# Side-chain requirements of an antibody interface with a Nocardia DUF4440 protein

The target is a DUF4440 domain-containing protein from Nocardia. Its binding site centres on a helix that mixes small, hydrophobic and acidic residues, flanked by a strand and loops. The binder is an antibody Fv. All complexes described here are computational models, and all outcomes are predicted from them rather than measured.

Target sequence: MDIEDSIASLHADLAAWLGSPAPFEVFERFAAAQHERFSMVSVSGAVLERDALLAGLREARNARPGLRIEISGITELARFGENVVVRFLERHLTEDENSARRVTAVLSAVEGFELGYRWLTVHETPVEE

Starting Fv: VH: QVELVQSGAEVKKPGESLKISCKGSGYDIDYFPIGWVRQAPGKGLEWMGEIEARKGETEYSPSFQGQVTISADKSISTAYLQWSSLKASDTAMYYCARFNLLFGELRYWGQGTLVTVSS VL: DIALTQPASVSGSPGQSITISCTGTSSDINGGGFISWYQQHPGKAPKLMIYEAYPHPSGVSNRFSGSKSGNTASLTISGLQAEDEADYYCSSFRIANRQFVFGGGTKLTVL

The predicted pose of the binder on its target:
């Protein structure tokens, strides 16, 4: 799976988990894509490590009914061996509300992994549109 | 399954110290901050602050900074709210609630601890 | 910090729809904060009803819905029932400075 498909697939899983009563396997697939040392800076500025993020998300099944996530403007910023730094725009869309964030992320390519990449870190900055 | 159980009601005099507790079960306290909410008799809800037990980091509402101490003992999954010197105006119901920093929500609440401070 | 304004009371008859407003700034409401709504019956702890203005948490009737427009968040209760009589609080978790604040509360009376 190439990097653009991997980014889109991960966010389709996230949207399915947050936006519907999705099967638990959707959450497990999302969780498997997070590197064991994953961390992120969320739109709120909170620093969330892998287990704290996943604990919070596990309880958020269908917390945003009908959520869709659109990814655009994927730009490869740097590559160091199997590690790739990307930037993209992430839009969260519901019937009544839209929001956006600009994302910088570091992904590590994993041979034989179904989703192609494991996520090392994410930094989200809110964007007004 | 997730449960927050608070210590029992307290009757105190002005100037006395007090420490009330909130014990969590059914989840890992390391992954969710515990917040404290005050409700004076007949009044609305007031956010006091929260603690991330894993890091020992506390955030206070400006109105309560320096007025109370929020602490935790993660070995027994318990958060605390304490006063060094109670005032009559501290008479209120005090709730703990589990805070989700990712979504800014208080999904699980303790049963409340009534604190009465009178002469 | 009194950033969120709610009406002191609202009333309605069984079967009607009612709306409770929560007004603040852009930093509190539209794009600037995460909005939640809580129901509190007398003598009981508050219960989370609405997260992020729109979603229904598990175990909350679909008669409860949230929305945001401009600097106002709204809770709508359709098909009003006697059991809906309670106090309702909005809250905002402000993204920019990670501060949490409650609205002043609204008493709902079912006639």
């Amino acid at each position: 799976m190439d990097i653009e498909d991997s980014i889109a697939s991960l966010h389709a899983d996230l949207a399915a988990w947050l936006g519907s009563p999705a099967p638990f396997e959707v959450f497990e697939r999302f969780a498997a894509a997070q590197h064991e040392r994953f961390s992120m800076v969320s739109v709120s500025g909170a620093v969330l490590e892998r287990d704290a993020l996943l604990a919070g998300l596990r309880e958020a099944r269908n917390a945003r009914p009908g959520l869709r996530i659109e990814i655009s403007g994927i730009t490869e910023l740097a590559r160091f061996g199997e590690n790739v730094v990307v930037r993209f725009l992430e839009r969260h869309l519901t019937e009544d509300e839209n929001s956006a964030r600009r994302v910088t992320a570091v992904l590590s390519a994993v041979e034989g992994f179904e989703l192609g990449y494991r996520w090392l870190t994410v930094h989200e900055t809110p964007v007004e549109e | 399954q997730v449960e927050l159980v608070q210590s029992g009601a307290e009757v105190k005099k002005p100037g006395e110290s007090l420490k009330i507790s909130c014990k969590g079960s059914g989840y890992d306290i390391d992954y969710f901050p515990i917040g404290w909410v005050r409700q004076a008799p007949g009044k609305g809800l007031e956010w006091m602050g929260e603690i991330e037990a894993r890091k020992g980091e506390t955030e206070y509402s400006p109105s309560f900074q320096g007025q109370v101490t929020i602490s935790a003992d993660k070995s027994i999954s318990t958060a605390y709210l304490q006063w060094s010197s109670l005032k009559a105006s501290d008479t209120a119901m005090y709730y703990c609630a589990r805070f989700n920093l990712l979504f800014g929500e208080l999904r699980y609440w303790g049963q409340g601890t009534l604190v009465t401070v009178s002469s | 910090d009194i950033a969120l304004t709610q009406p002191a009371s609202v009333s309605g008859s069984p079967g009607q729809s009612i709306t409770i407003s929560c007004t603040g700034t852009s930093s509190d409401i539209n794009g600037g904060g995460f909005i939640s709504w809580y129901q509190q019956h007398p003598g009981k702890a508050p219960k989370l009803m609405i997260y992020e203005a729109y979603p229904h948490p598990s175990g909350v009737s679909n008669r409860f819905s949230g929305s945001k427009s401009g600097n106002t968040a709204s809770l709508t209760i359709s098909g009003l029932q006697a059991e809906d009589e309670a106090d309702y609080y909005c809250s905002s978790f402000r993204i920019a400075n990670r501060q949490f604040v409650f609205g002043g509360g609204t008493k709902l009376t079912v006639l």

Binder residues carry the prefix H: (heavy chain) or L: (light chain), and target residues have none. Numbering is sequential along each chain. Each design is made from, and compared with, the best one so far, called the template.

In the starting model, H:L102 of CDR-H3 rests against L48, L53 and L57, and H:F103 against A60. H:Y31 and H:F32 of CDR-H1 lie along the helix. Salt bridges join H:R98 to E59, H:R54 to E49 and L:K68 to E97. CDR-L3 covers the region around S44, while CDR-L2 faces A63 and R64.

## 1. H:E105Y + L:P55A

With H:E105Y + L:P55A, predicted binding is stronger, and this design becomes the template. The CDR-H3 glutamate has no stable contact, whereas tyrosine hydrogen-bonds to E59, as H:N100 now does too. In CDR-L2, alanine keeps the proline's contact with A63 but gives up P65. Replacing an acid with a hydrogen-bond donor near E59 plausibly explains the gain, although neither substitution is tested alone.

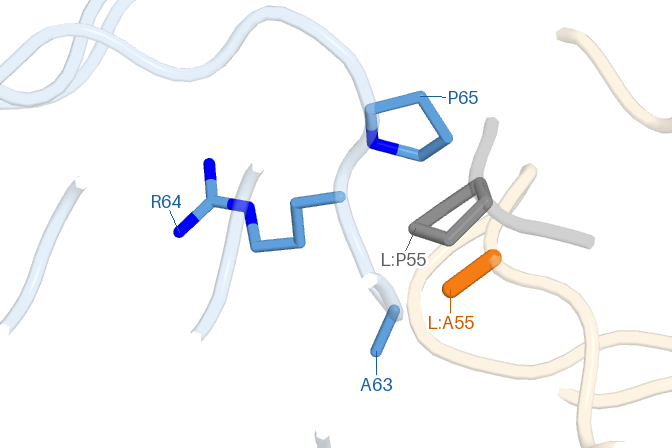
L:P55A beside A63, R64 and P65, with the old side chain in gray, the new one in orange and target residues in blue. Dashes in these pictures mark polar contacts in a single prediction; the text follows the consensus of the predictions, so the two can differ.

## 2. H:R54Q

H:R54Q is predicted to be harmless but no improvement, so the template stays. The CDR-H2 arginine lies against E49 and forms a salt bridge with it, while the shorter, neutral glutamine only grazes it. This ion pair appears to contribute little.

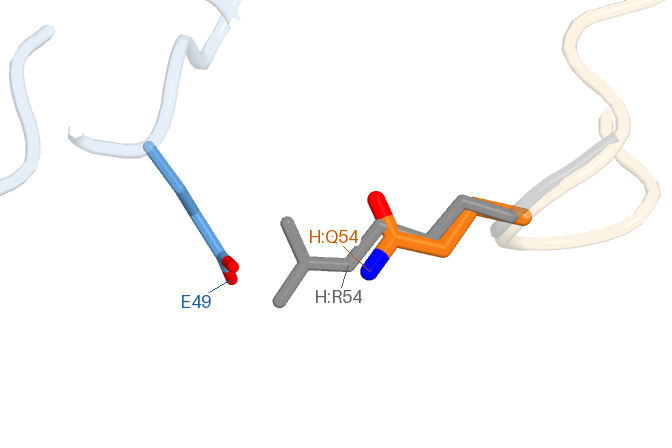
H:R54Q next to E49 of the target.

## 3. H:F32K + L:F93Y

The pair H:F32K + L:F93Y ranks far lower and is discarded. In the template, H:F32 covers A55, G56 and E59, and L:F93 of CDR-L3 meets S44. The variant cannot be placed reliably on the target, so its contacts are unknown. A charged lysine may be a poor match for the flat surface at A55 and G56, but the added light-chain hydroxyl could also be responsible.

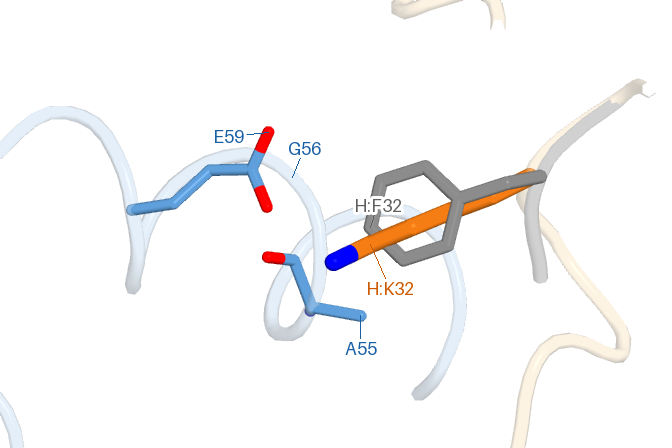
H:F32K superimposed on the template's pose, with A55, G56 and E59.

## 4. L:Y51I + L:R98T

Predicted binding is essentially unchanged by L:Y51I + L:R98T, and neither is retained. At framework position L:51, isoleucine loses most of the tyrosine's contact with A63. In CDR-L3, threonine settles against S44, which the arginine only brushes. Contacts also appear between H:F103 and L18, H:Y105 and E59, and L:E52 and R64, so gains and losses may cancel.

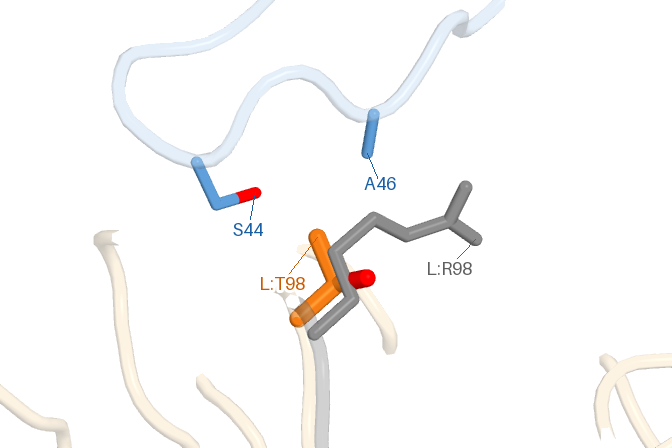
L:R98T with S44 and A46.

## 5. H:F32Y + H:Y108W + L:Y54N

The modelled interface deteriorates with H:F32Y + H:Y108W + L:Y54N, leaving the template in place. H:Y32 hydrogen-bonds to the A55 backbone but no longer covers G56 and E59, and H:Y31 loses A55. H:W108 turns a marginal contact with E59 into a hydrogen bond, and H:R107 bonds to the E59 backbone. L:N54, like the tyrosine before it, stays at the fringe near R64. The new hydrogen bonds may fail to repay the lost packing along the helix.

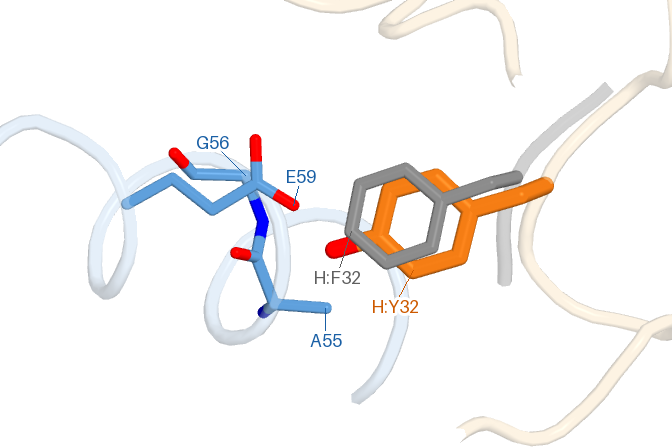
H:F32Y against A55, G56 and E59.

## 6. H:Y31F + H:F32L

H:Y31F + H:F32L ranks level with the template and is not adopted. Lacking the hydroxyl, H:F31 touches D51 without a hydrogen bond, and it releases A52 and A55. H:L32 contacts A52 and A55, leaving G56 and E59. Elsewhere, H:Y27 reaches R58, H:D28 reaches A55 and H:K55 pairs with E49, while L:A55 loses A63. An aliphatic residue thus seems acceptable at H:32, at least with these adjustments.

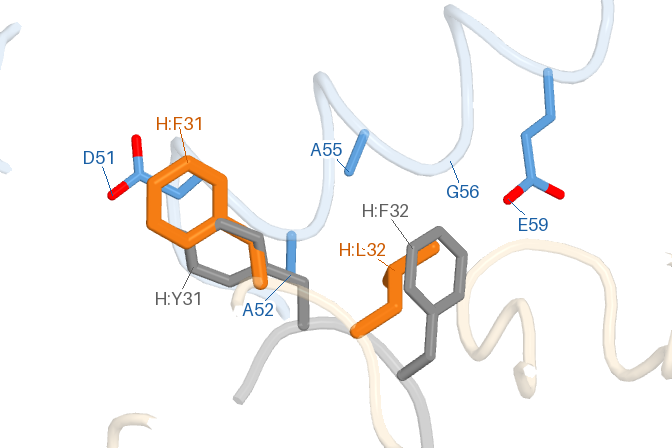
H:Y31F and H:F32L with D51, A52, A55, G56 and E59.

## 7. H:L102F + H:Y105F + L:Y51T

Predicted binding is much weaker for H:L102F + H:Y105F + L:Y51T, which is set aside. The model gives no dependable arrangement, so only the old contacts guide interpretation. Phenylalanine may be too bulky for the leucine's place among L48, L53 and L57, and at H:105 it lacks the hydroxyl for bonding to E59. Threonine may be too short to reach A63. Their separate effects cannot be resolved.

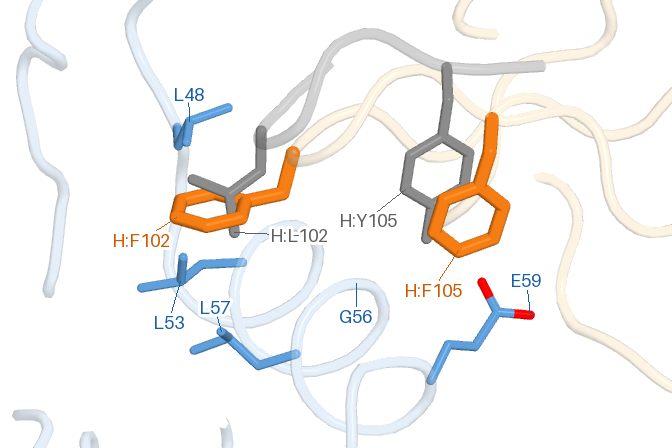
H:L102F and H:Y105F with L48, L53, G56, L57 and E59.

## 8. H:R54H + H:L102V + H:F103N

Together, H:R54H + H:L102V + H:F103N are predicted to be very harmful, and the template is kept. Histidine loses the E49 salt bridge, which design 2 suggests is dispensable. Valine still meets L48, L53 and L57 and adds G56. Asparagine, however, only skims G56 and A60, whereas H:F103 rests on L57 and A60, and H:N100 loses its bond to E59. Reduced hydrophobic bulk at the tip of CDR-H3 is a likely cause, though no single substitution is isolated.

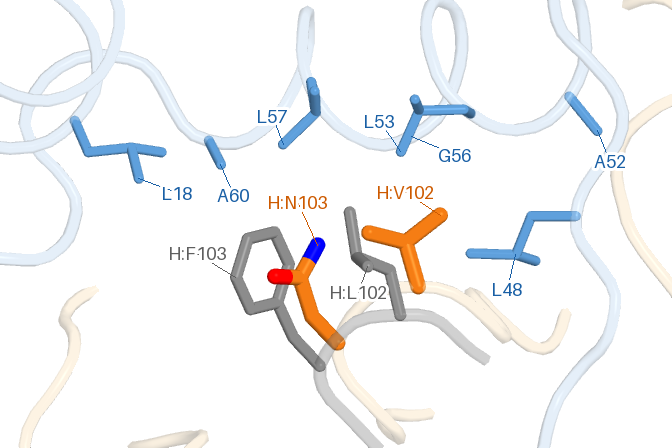
H:L102V and H:F103N among L18, L48, L53, G56, L57 and A60.

## 9. H:F32G + H:Y108K + L:F34Y

The design carrying H:F32G + H:Y108K + L:F34Y ranks lower and is dropped. Glycine has no side chain to cover A55, G56 and E59, and neighbouring H:Y31 loses A52, A55 and its hydrogen bond to D51. H:K108 gives up the tyrosine's faint contact with E59, despite its complementary charge. In CDR-L1, L:Y34 keeps S44 but loses V43. These losses apparently outweigh a new salt bridge from H:R54 to D51 and closer contact between L:Y54 and R64.

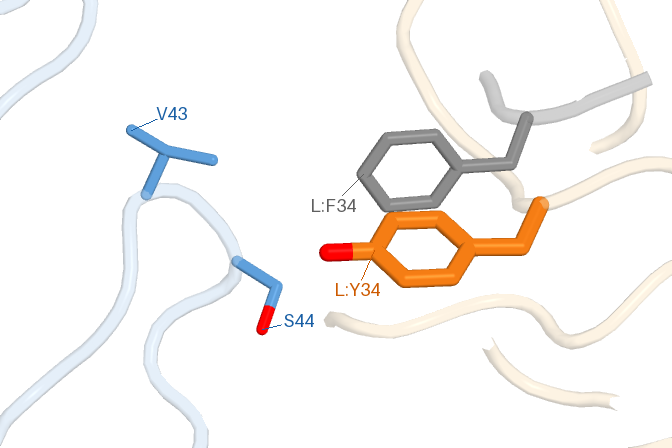
L:F34Y beside V43 and S44.

## 10. L:Y54S

The modelled interface improves with L:Y54S, which enters the template. This CDR-L2 position is peripheral in both models: tyrosine grazes R64 and D96, and serine grazes R64 and E97. Elsewhere, L:R98 gains contact with S44. A small side chain may be easier to accommodate here, but the contacts do not clearly explain the gain.

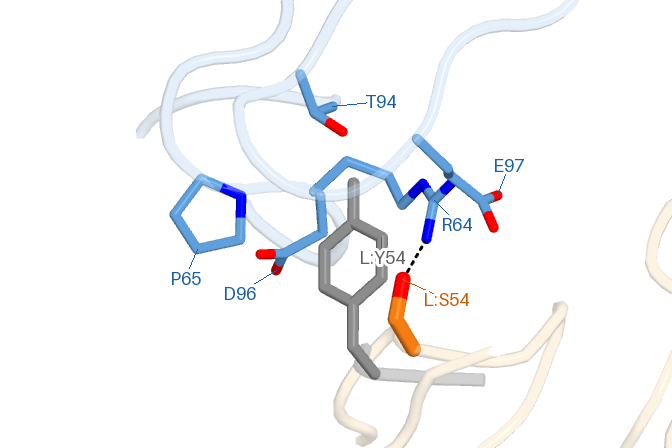
L:Y54S near R64, P65, T94, D96 and E97.

## 11. H:T58I

H:T58I makes no appreciable difference to predicted binding and is not carried forward. Neither threonine nor isoleucine holds a contact with the target from this CDR-H2 position, so the added hydrophobic surface presumably has nothing to engage.

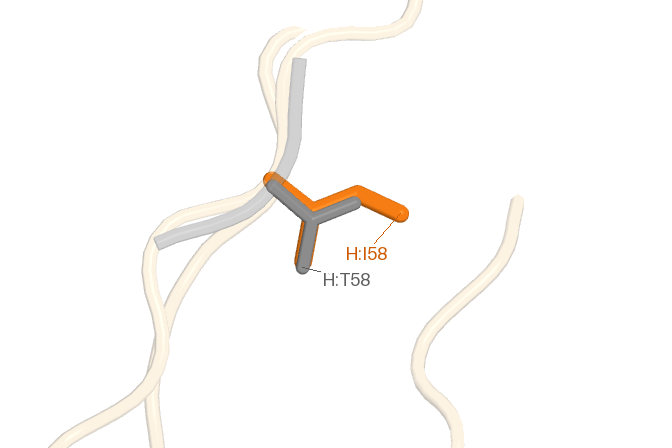
H:T58I, with no target residue near enough to be drawn.

## 12. H:Y31L + L:R98L

The combination H:Y31L + L:R98L is predicted to be neutral, and the template stands. H:L31 keeps contact with D51 and A55 but loses A52 and the hydrogen bond to D51. L:L98 meets only G45, where arginine spans S44, G45 and A46. A new salt bridge between H:R54 and D51 may offset these losses.

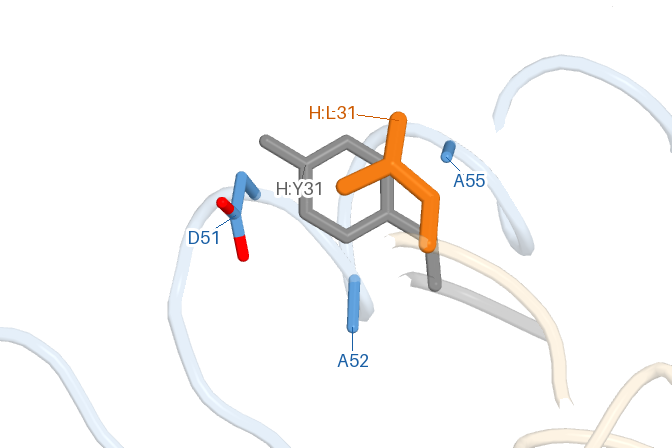
H:Y31L with D51, A52 and A55.

## 13. H:Y31D + H:R107L + L:G33N

H:Y31D + H:R107L + L:G33N ranks higher and becomes the template. Aspartate still touches D51 and A55, but it loses A52 and trades the hydrogen bond to D51 for a normally unfavourable approach of like charges. H:L107 in CDR-H3 lies against E59, which the arginine scarcely reaches. Position L:33 in CDR-L1 has no stable contact before or after.

Elsewhere, H:K55 forms a salt bridge with E49, H:L102 gains G56 and H:F103 gains L18, while a backbone hydrogen bond between L:H56 and A63 disappears. Closer seating of CDR-H3 may outweigh the repulsion, but no individual substitution can be credited.

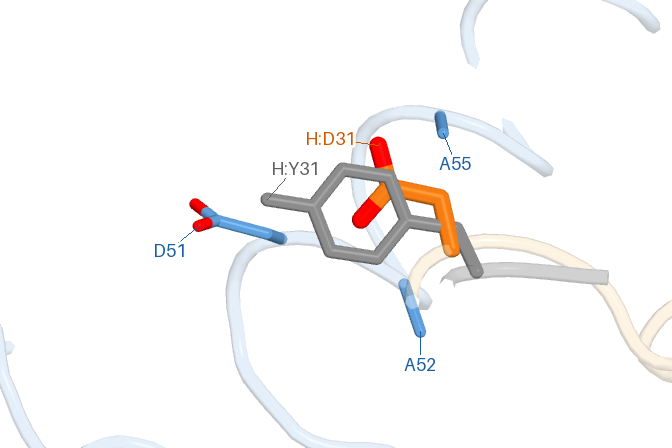
H:Y31D alongside D51, A52 and A55.

## 14. L:R98L

On its own, L:R98L weakens predicted binding, so arginine is retained. The arginine lies along S44 and A46, whereas leucine only brushes this stretch. H:F32 also loses E59, H:F103 loses L18 and L:E52 loses R64, although L:A55 gains R64 and L:H56 recovers its bond to A63. Since leucine is tolerated in design 12 and threonine in design 4, the value of the long arginine side chain probably depends on the surrounding sequence.

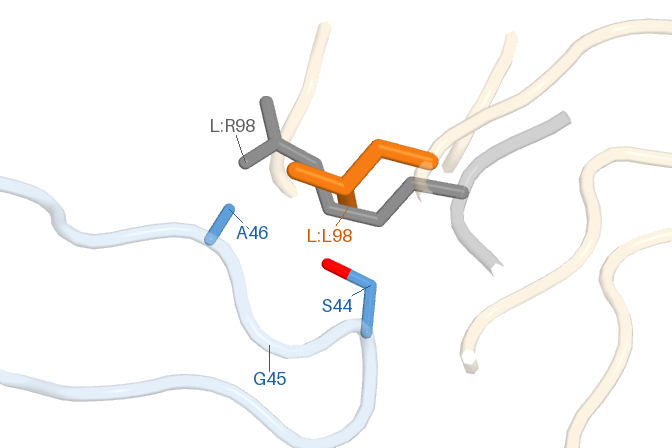
L:R98L beside S44, G45 and A46.

## 15. H:R54Q

Applied to the present template, H:R54Q again ranks about the same and is not adopted. As before, the salt bridge to E49 gives way to a glancing contact. H:K55 also pairs with E49 in this template and may compensate, although design 2 tolerates the loss without that pairing.

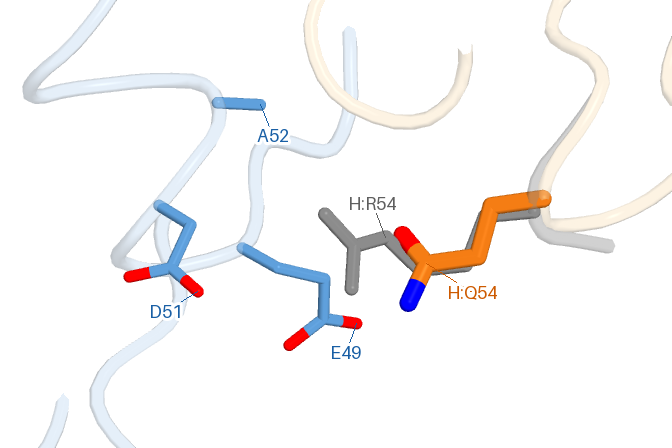
H:R54Q with E49, D51 and A52.

## 16. H:R54Q + H:L102V + L:R98L

With H:R54Q + H:L102V + L:R98L, the modelled interface deteriorates and the template is unchanged. Glutamine loses E49, while valine keeps L53, G56 and L57 and adds L48. L:L98 hardly reaches S44, and L:I95 loses V43. H:L101 gains L48, L:F34 gains S44, and L:E52 exchanges packing for a salt bridge with R64. L:R98L, unfavourable alone on this template, could account for the result, so the effect of valine remains uncertain.

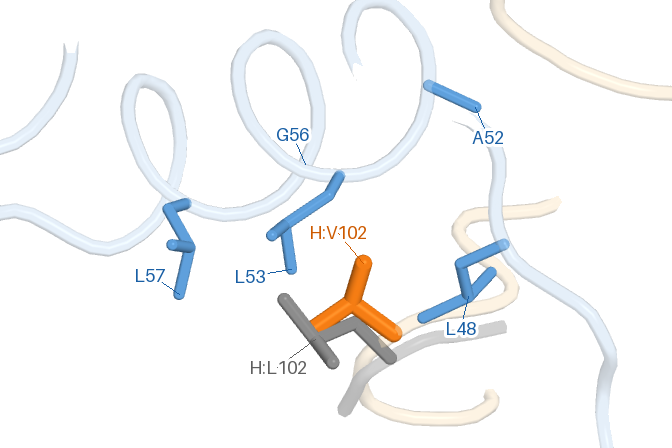
H:L102V among L48, A52, L53, G56 and L57.

## The final design and what the target favours

Design 13 is the best overall. It carries H:Y31D + H:E105Y + H:R107L + L:G33N + L:Y54S + L:P55A, ranks far higher than the starting Fv and has a confidently modelled interface.

Final Fv: VH: QVELVQSGAEVKKPGESLKISCKGSGYDIDDFPIGWVRQAPGKGLEWMGEIEARKGETEYSPSFQGQVTISADKSISTAYLQWSSLKASDTAMYYCARFNLLFGYLLYWGQGTLVTVSS VL: DIALTQPASVSGSPGQSITISCTGTSSDINGGNFISWYQQHPGKAPKLMIYEASAHPSGVSNRFSGSKSGNTASLTISGLQAEDEADYYCSSFRIANRQFVFGGGTKLTVL

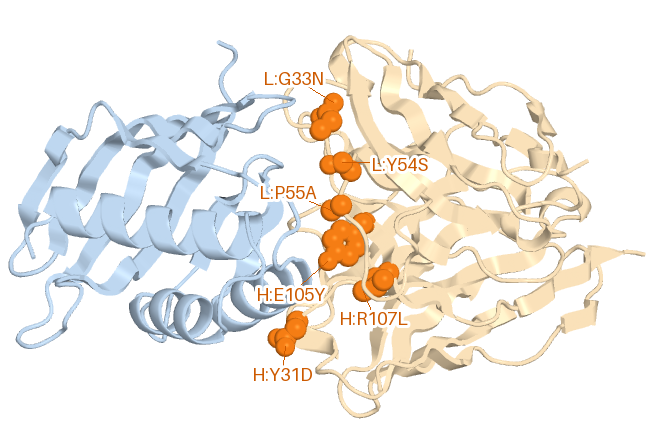
The final complex, with the target in pale blue, the binder in pale orange and side chains that differ from the start as orange spheres.

The predictions favour a hydrophobic centre on the target helix: leucine at H:102 against L53, G56 and L57, and phenylalanine at H:103 against L18, L57 and A60. Beside them, H:32 appears to need a sizeable nonpolar residue over A55, with phenylalanine retained and leucine tolerated in one combination. E59 is surrounded by the charge of H:R98, the hydrogen-bond donors H:N100 and H:Y105, and the aliphatic H:L107.

On the light chain, L:F93, L:I95 and L:R98 cover the region around S44, with arginine preferred to leucine at L:98 in the final sequence. Small residues suit L:54 and L:55, though only the serine is tested alone. H:31, H:54 and H:58 appear permissive.

The lower-ranking designs suggest avoiding lysine, glycine or tyrosine at H:32, a change of size at H:102 and a small polar residue at H:103, although each is seen only in combination. Overall, the models favour preserving nonpolar coverage of the helix over adding polar bonds at its expense.